# Mutating a minibinder against a Streptomycetaceae SAM-dependent methyltransferase

The target is a SAM-dependent methyltransferase from Streptomycetaceae.

Target sequence: MSPATPPYPARGAASYWEPVWQRGRRFRAIDRTETEALGRHLGTGRGRPALDIGCGEGALTAHLAALGYRSVGVDCSPTAVALARTRHPAADIRVFDFDADDAAGLPHPAFAVITCRLVYRWAADKPGFLSRVRALLAPGGVFWVVTSVHDPARGAPRSWDCDAPDVELLTTGWSRVDVHELDPSFHCYGLRP

Starting binder: GLSSEEELAVTQAKFKVLFTRVSKDLGSGHPDKVTQDDIDELEDLTDQILFWQQQVKEERAAQ

In silico complex, binder last:
């Protein structure tokens, strides 16, 4: 297996992602099967704050709001944020580099739900990323991760696949881990302290 | 870790292997063998190549 090296650790995430969004790159859209899994695992928001890390075009941020959360989507790319605000004008979408910026810049000190969709694979310092998530998660909160995973039955991993060590690191140290397979290579993880 | 020039070369090699296979399948009348994953991988590798090309250019200019 040839692990993909994240290409941007020296310059911050926007140096890689902003040009990608400017060129019109789009990623796997969230569909009803995924949103139904989210609703079953998270339940109703009841006005509690939620953070969508690396929100891209804002679809998940908007869906969290539809579940009743006070959701905030953040992305390091100003272009992604502009697209998200256009697509979801009622959503609270902000330019923010989750890896580099001070968490005090976020609108809430803690979140009942933190989501990370198609982002965890690209975190250059995964232990540090997870530590920051844990610090922002409210008591009884849920960290919800959606990612492609390497399925050995299909051969070599794709560039965007989490490998087994990435998944083990993600799922270690939580009191409850819920796994929902949308397909053999595309999983949702519900992680509770 | 790898230098920017080494990262660029590795990424270009990955692109060439995949592009060659996809082109062969299309040229031999087997477009059904080309998957969306193949196209998405080519796009991802293109983004990586453009990033590393810029890094190499900037590092050479700084010398």
């Amino acid at each position: 297996m040839s692990p993909a090296t994240p290409p941007y650790p020296a310059r911050g995430a926007a140096s890689y992602w902003e040009p990608v969004w400017q060129r019109g790159r789009r990623f796997r859209a969230i569909d009803r099967t995924e949103t139904e899994a989210l609703g079953r695992h998270l339940g109703t928001g009841r006005g509690r704050p939620a953070l969508d890390i690396g929100c891209g075009e804002g679809a998940l941020t908007a869906h969290l709001a539809a579940l009743g959360y006070r959701s905030v989507g953040v992305d390091c790319s100003p272009t992604a944020v502009a697209l998200a605000r256009t697509r979801h004008p009622a959503a609270d979408i902000r330019v923010f580099d989750f890896d580099a910026d001070d968490a005090a810049g976020l609108p809430h000190p803690a979140f009942a739900v933190i989501t990370c969709r198609l982002v965890y694979r690209w975190a250059a310092d995964k232990p540090g990323f997870l530590s920051r998530v844990r610090a922002l998660l409210a008591p009884g909160g849920v960290f919800w991760v959606v990612t492609s995973v390497h399925d050995p039955a299909r051969g070599a991993p794709r560039s965007w696949d989490c490998d087994a060590p990435d998944v083990e690191l993600l799922t270690t140290g939580w009191s409850r881990v819920d796994v929902h397979e949308l397909d053999p290579s595309f999983h949702c993880y519900g992680l509770r302290p | 870790g790898l230098s920017s020039e080494e990262e660029l070369a590795v990424t270009q090699a990955k692109f060439k292997v995949l592009f060659t296979r996809v082109s062969k399948d299309l040229g031999s009348g087997h477009p059904d063998k080309v998957t969306q994953d193949d196209i998405d991988e080519l796009e991802d590798l293109t983004d990586q190549i453009l990033f590393w090309q810029q890094q190499v250019k900037e590092e050479r200019a700084a010398q």

Every structure and binding outcome here is a computed prediction, and none has been measured.

## 1. Positions 37 and 51

The first mutant changes binder aspartate 37 to glutamine and phenylalanine 51 to leucine, both in the second helix. Asp37 forms salt bridges with target Arg154 and Arg158 and touches Trp160, while Phe51 nestles among target Pro7, Tyr8, Ser15 and Tyr16.

The prediction is a large loss in affinity against the starting design, which remains the reference, the best design so far. The mutant cannot be placed reliably on the target. Lost charge pairing, lost aromatic surface or both could be responsible.

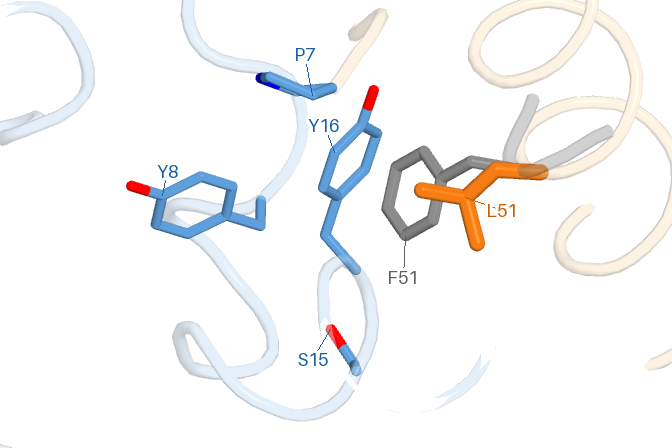
Phenylalanine 51 to leucine, overlaid on the reference pose, with the old side chain gray, the new one orange and target Pro7, Tyr8, Ser15 and Tyr16 blue. These views use one predicted model apiece and draw its polar contacts as dashes; the text counts only contacts that most of the models share.

## 2. Positions 45 and 47

This mutant changes leucine 45 to valine and aspartate 47 to glutamine. Leu45 grazes target Ser159; Asp47 lies against target Val20 and pairs with Arg23 and Arg25.

Judged against the reference, the predicted hold is neither firmer nor looser, and neither mutation is kept. Val45 has no lasting contact. Gln47 hydrogen-bonds to target Arg23 and the Tyr16 backbone, which may offset the lost salt bridges.

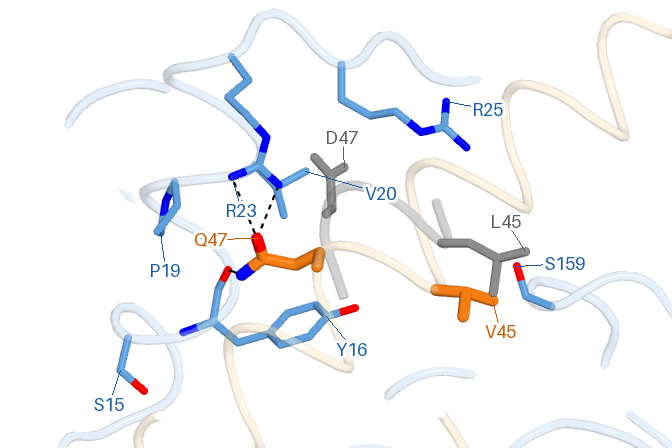
Aspartate 47 to glutamine and leucine 45 to valine, with target Tyr16, Val20, Arg23, Arg25 and Ser159.

## 3. Positions 28 and 52

The mutations are serine 28 to glycine and tryptophan 52 to leucine. Ser28, in the binder's first helix, has no steady partner on the target, whereas Trp52 rests on target Pro7.

Carrying both, the modeled complex appears about as stable as the reference, which stands. Leu52 does not reach the proline, and binder Phe51 loses it too, suggesting that this packing is dispensable.

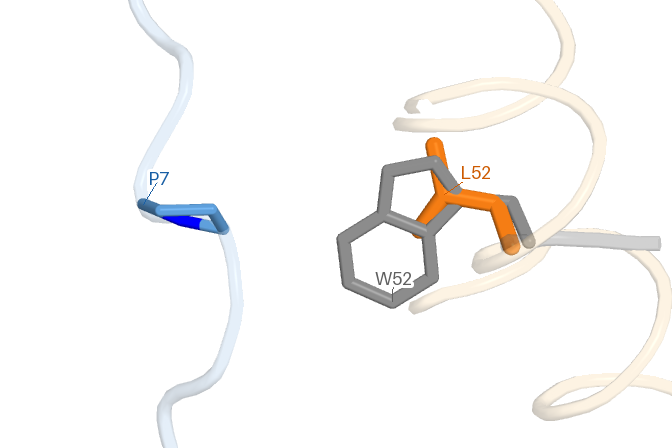
Tryptophan 52 to leucine, with target Pro7.

## 4. Positions 41 and 50

Next come glutamate 41 to aspartate and leucine 50 to arginine. Glu41 hydrogen-bonds to the backbone and side chain of target Ser159 and touches Trp160. Leu50 leans on target Arg23.

When the pair is modeled, the complex is essentially unaffected, and the reference stays. The shorter Asp41 preserves the hydrogen bonds, which probably explains its tolerance. Arg50 still lies against target Arg23, with no evident net penalty from the like charges.

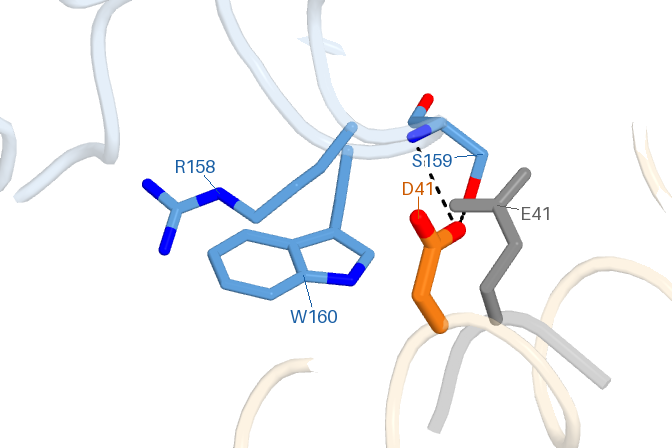
Glutamate 41 to aspartate, with target Arg158, Ser159 and Trp160.

## 5. Positions 4 and 44

This mutant combines serine 4 to threonine with aspartate 44 to threonine. Ser4, in the first helix, makes no regular contact, and Asp44 forms a salt bridge with target Arg25.

For predicted binding, the pair is beneficial, and the mutant becomes the reference. Thr44 hydrogen-bonds to target Arg25 and adds packing against Ser159, a dual role suited to its hydroxyl and methyl groups. Thr4 stays off the target, making position 44 the likelier source of the gain, although this mutant cannot separate them.

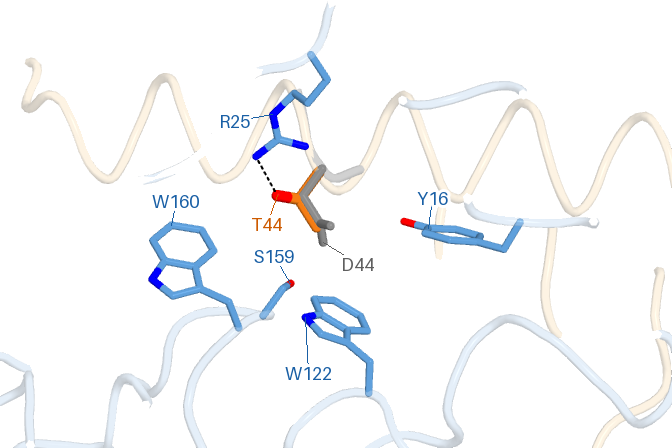
Aspartate 44 to threonine, with target Arg25, Trp122 and Ser159.

## 6. Positions 41 and 58

The mutations are glutamate 41 to leucine and glutamate 58 to aspartate. Glu41 hydrogen-bonds to target Ser159, and Glu58 pairs with target Arg11.

The models point to a loss in affinity, so both are set aside. Asp58 keeps its salt bridge, but Leu41 touches only target Trp160, and binder Phe51 slips off target Tyr8. Leucine's side chain cannot hydrogen-bond to the serine, a plausible cause of the loss.

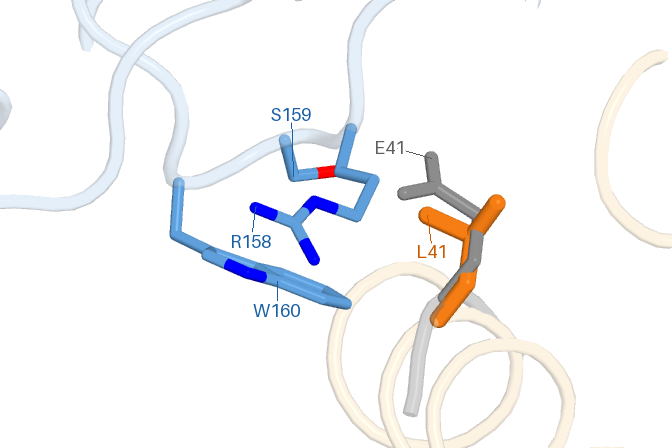
Glutamate 41 to leucine, with target Arg158, Ser159 and Trp160.

## 7. Positions 44 and 48

Here the reversion of threonine 44 to aspartate accompanies glutamine 48 to methionine. Thr44 contacts target Arg25 and Ser159, while Gln48 lies against target Pro7 and Tyr16.

Compared with the reference, the computed grip is much the same, and the mutant is not retained. Asp44 regains its salt bridge to target Arg25, and Met48 meets target Tyr16 and Trp122. The mutations may each be neutral, or their effects may cancel.

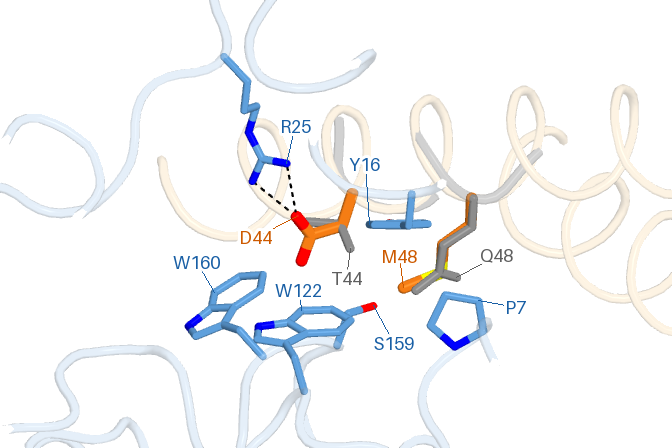
Threonine 44 to aspartate and glutamine 48 to methionine, with target Pro7, Tyr16, Arg25 and Trp122.

## 8. Positions 41 and 55

This mutant changes glutamate 41 to methionine and glutamine 55 to glutamate. Glu41 hydrogen-bonds to target Ser159, and Gln55 to target Arg11.

With these mutations, the predicted complex appears less stable than the reference, which is kept. Glu55 gains a salt bridge to target Arg11, while Met41 lies along target Arg158, Ser159 and Trp160 without hydrogen bonds. Taken with the leucine and aspartate mutants, this suggests that position 41 needs a hydrogen-bond acceptor.

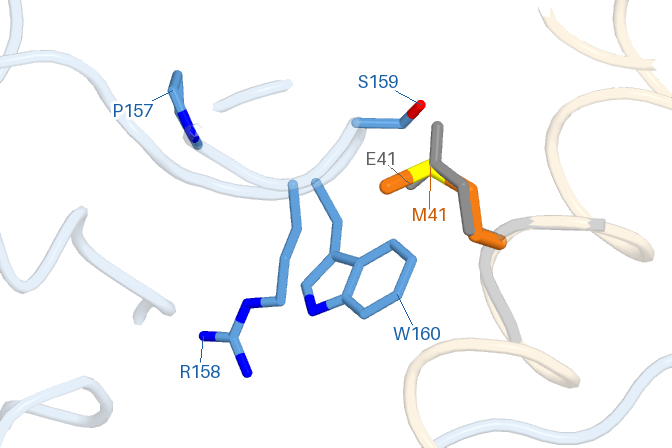
Glutamate 41 to methionine, with target Pro157, Arg158, Ser159 and Trp160.

## 9. Position 51

The only mutation is phenylalanine 51 to tyrosine, in the ring that sits among target Pro7, Tyr8, Ser15 and Tyr16.

In the model, the stability of the complex hardly changes, and Phe51 stays. Tyr51 loses target Tyr8 but keeps the other partners. The ring apparently does the work, with no net return from the hydroxyl.

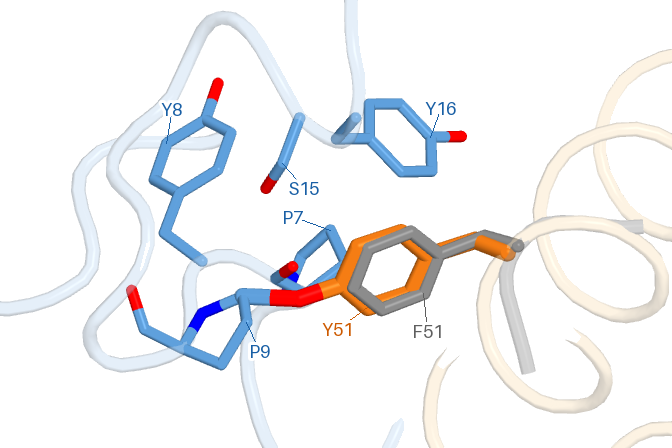
Phenylalanine 51 to tyrosine, with target Pro7, Tyr8, Ser15 and Tyr16.

## 10. Position 48

Glutamine 48 to methionine now appears alone, replacing a side chain that touches target Pro7 and Tyr16.

The mutation is beneficial for computed binding and joins the reference. Met48 settles against target Trp122, while binder Phe51 loses target Tyr8. A flexible, nonpolar thioether probably suits these aromatic surroundings better than an amide. Mutant 7 differs from this one only by Asp44 and shows no gain, which supports threonine at that position.

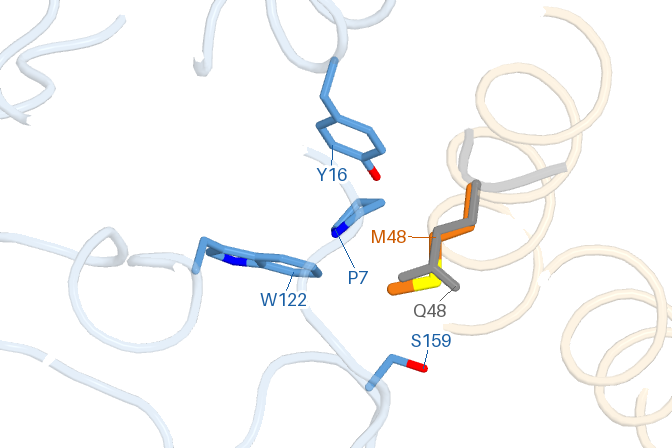
Glutamine 48 to methionine, with target Pro7, Tyr16 and Trp122.

## 11. Positions 40 and 43

The mutations are aspartate 40 to tryptophan and glutamate 43 to aspartate. Asp40 touches target Trp160, and Glu43 pairs with target Arg25.

The prediction reads as no real difference in affinity, and neither is adopted. Trp40 contacts target Arg28 as well as Trp160, and Asp43 keeps the salt bridge. Elsewhere, binder Met48 leaves target Trp122 and binder Glu58 loses target Arg11, so gains and losses may balance.

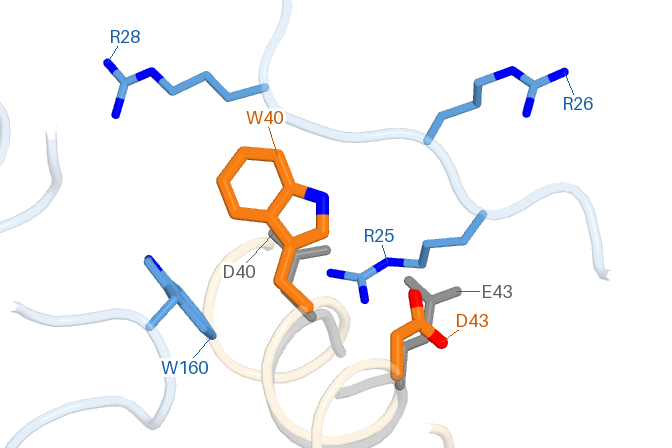
Aspartate 40 to tryptophan and glutamate 43 to aspartate, with target Arg25, Arg28 and Trp160.

## 12. Positions 7 and 47

This mutant changes glutamate 7 to tyrosine and aspartate 47 to valine. Glu7, in the binder's first helix, has no consistent contact. Asp47 touches target Tyr16 and Val20 and bridges Arg23 and Arg25.

Judged against the reference, the modeled hold is far looser, and the mutant is dropped. Binder Tyr7 reaches target Pro6 and Pro7, and nearby packing rearranges. Val47 keeps the nonpolar contacts but engages neither arginine, whereas the tolerated glutamine of mutant 2 still bonds to target Arg23. Lost polarity is therefore a likely cause, though Tyr7 may contribute.

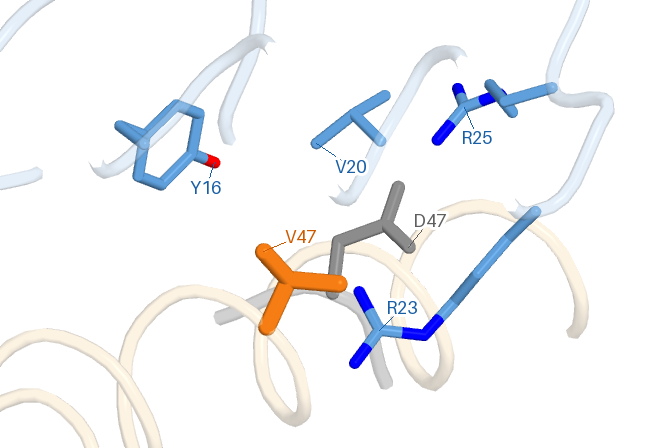
Aspartate 47 to valine, with target Tyr16, Val20, Arg23 and Arg25.

## 13. Positions 48 and 50

The reversion of methionine 48 to glutamine comes with leucine 50 to aspartate. Met48 rests on target Trp122, and Leu50 on target Arg23.

Carrying both, the computed complex appears far less stable than the reference, which stands. No dependable binding arrangement emerges. Giving up methionine presumably costs something, but earlier designs dock with Gln48, so suspicion also falls on Asp50. An acid near an arginine might seem favorable, yet aspartate lacks the hydrocarbon reach that leucine and arginine share.

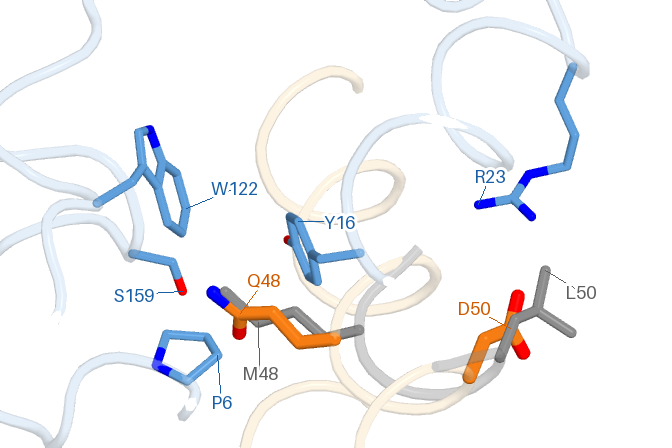
Methionine 48 to glutamine and leucine 50 to aspartate, with target Tyr16, Arg23 and Trp122.

## 14. Positions 51 and 58

The mutations are phenylalanine 51 to tyrosine and glutamate 58 to tyrosine. In this reference, Phe51 touches target Pro7, Ser15 and Tyr16, and Glu58 pairs with target Arg11.

When both are modeled, the complex is about as stable as before, and neither is kept. Tyr51 adds packing and a backbone hydrogen bond with target Tyr8, Tyr58 merely lies against the arginine, and Met48 loses target Trp122. These contacts may be minor or may offset one another.

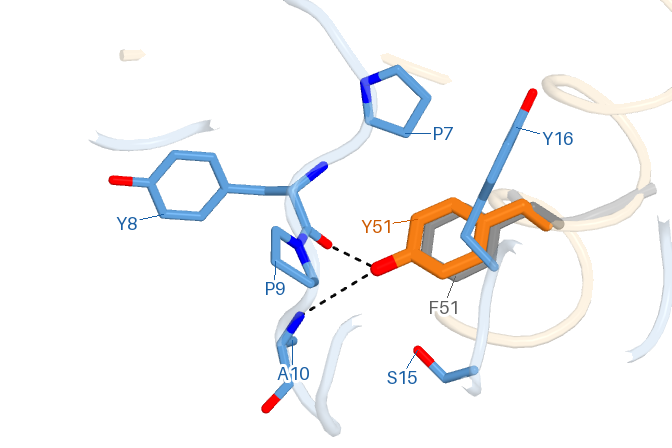
Phenylalanine 51 to tyrosine, with target Pro7, Tyr8, Ser15 and Tyr16.

## 15. Positions 2 and 40

This mutant changes leucine 2 to methionine and aspartate 40 to glutamate. Leu2 sits in a binder loop without steady target contact, and Asp40 touches target Trp160.

For binding, the pair is predicted to be beneficial, and it enters the reference. Met2 stays clear of the target. Glu40 keeps target Trp160 and gains a salt bridge to Arg25, although binder Glu58 loses target Arg11. The reach of an extra methylene is the likely explanation, but neither mutation is tested alone.

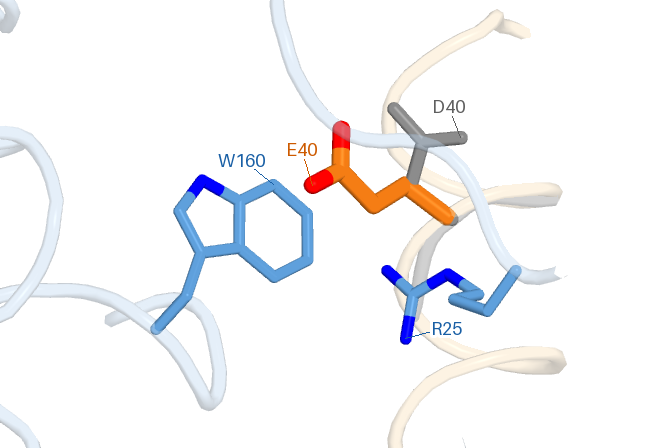
Aspartate 40 to glutamate, with target Arg25 and Trp160.

## 16. Positions 37 and 45

Next come aspartate 37 to alanine and leucine 45 to methionine. Asp37 pairs with target Arg158 and touches Trp160, while Leu45 just brushes target Ser159.

The expected result is a loss in affinity, and the reference is unchanged. Met45 remains marginal, and Ala37 keeps the packing but not the salt bridge. The missing charge is the probable cause, consistent with mutant 1, which also neutralizes this position.

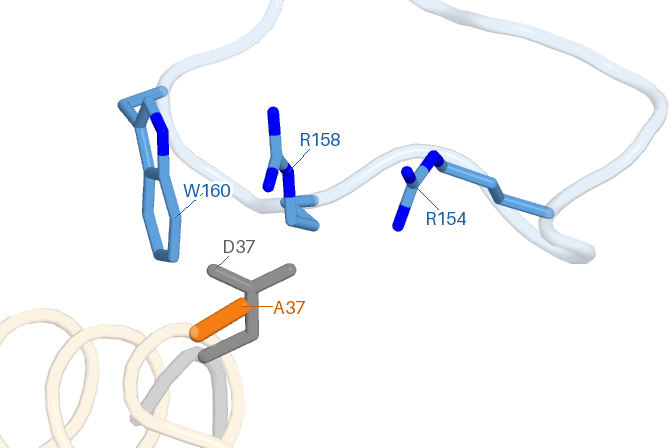
Aspartate 37 to alanine, with target Arg154, Arg158 and Trp160.

## 17. Positions 44 and 51

The mutations are threonine 44 to glutamate and phenylalanine 51 to asparagine. Thr44 hydrogen-bonds to target Arg25 and touches Trp122 and Ser159. Phe51 contacts target Pro7, Tyr8, Ser15 and Tyr16.

Against the reference, the predicted hold is far looser, and both are discarded. Glu44 pairs with target Arg25 and hydrogen-bonds to Tyr16. Asn51 bonds to the backbone of target Pro7 but retains packing only with Tyr16. New polar bonds apparently cannot replace the ring, although the longer, charged Glu44 may share the blame.

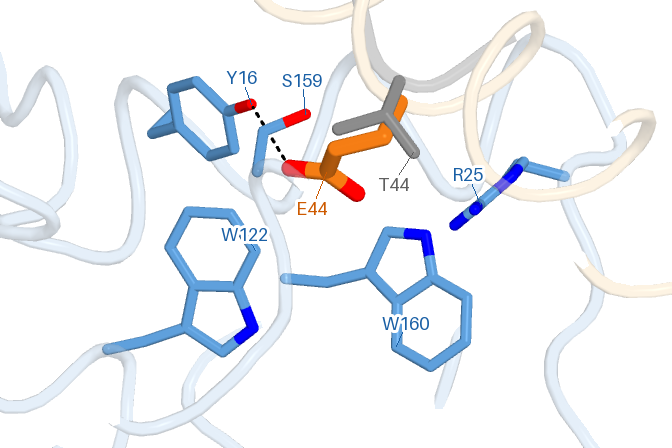
Threonine 44 to glutamate, with target Tyr16, Arg25, Trp122 and Ser159.

## What the target asks of a binder

The best design is mutant 15, predicted to bind far better than the start. It carries leucine 2 to methionine, serine 4 to threonine, aspartate 40 to glutamate, aspartate 44 to threonine and glutamine 48 to methionine.

Final binder: GMSTEEELAVTQAKFKVLFTRVSKDLGSGHPDKVTQDDIEELETLTDMILFWQQQVKEERAAQ

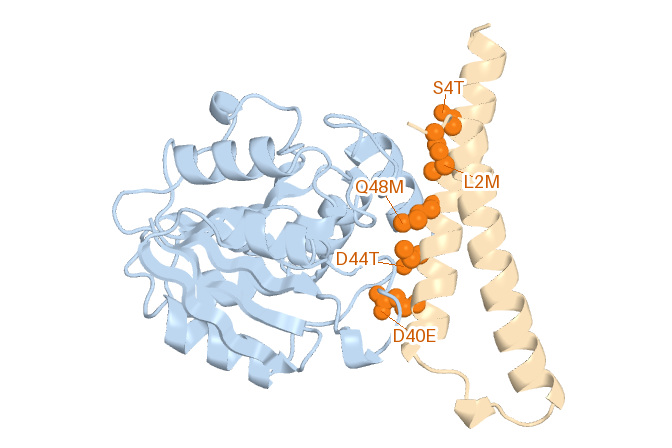
The final complex, with the target pale blue, the binder pale orange and the side chains that differ from the start as orange spheres.

The binder's second helix carries the interface. Most mutations come in pairs, so its preferences are largely inferred. The predictions favor acids facing the target's arginines: Asp37 for Arg158, Glu40 and an acid at 43 for Arg25, and Asp47 for Arg23 and Arg25, where glutamine also serves. At 41 they favor glutamate or aspartate, accepting hydrogen bonds from target Ser159.

For packing, they favor threonine over aspartate at 44, methionine at 48 near target Tyr16 and Trp122, leucine or arginine at 50 against target Arg23, and an aromatic ring at 51 beside target Ser15 and Tyr16. Binder positions 52 and 58 are more forgiving. The changes to avoid are a neutral residue at 37, nonpolar residues at 41 or 47, aspartate at 50 and loss of the ring at 51.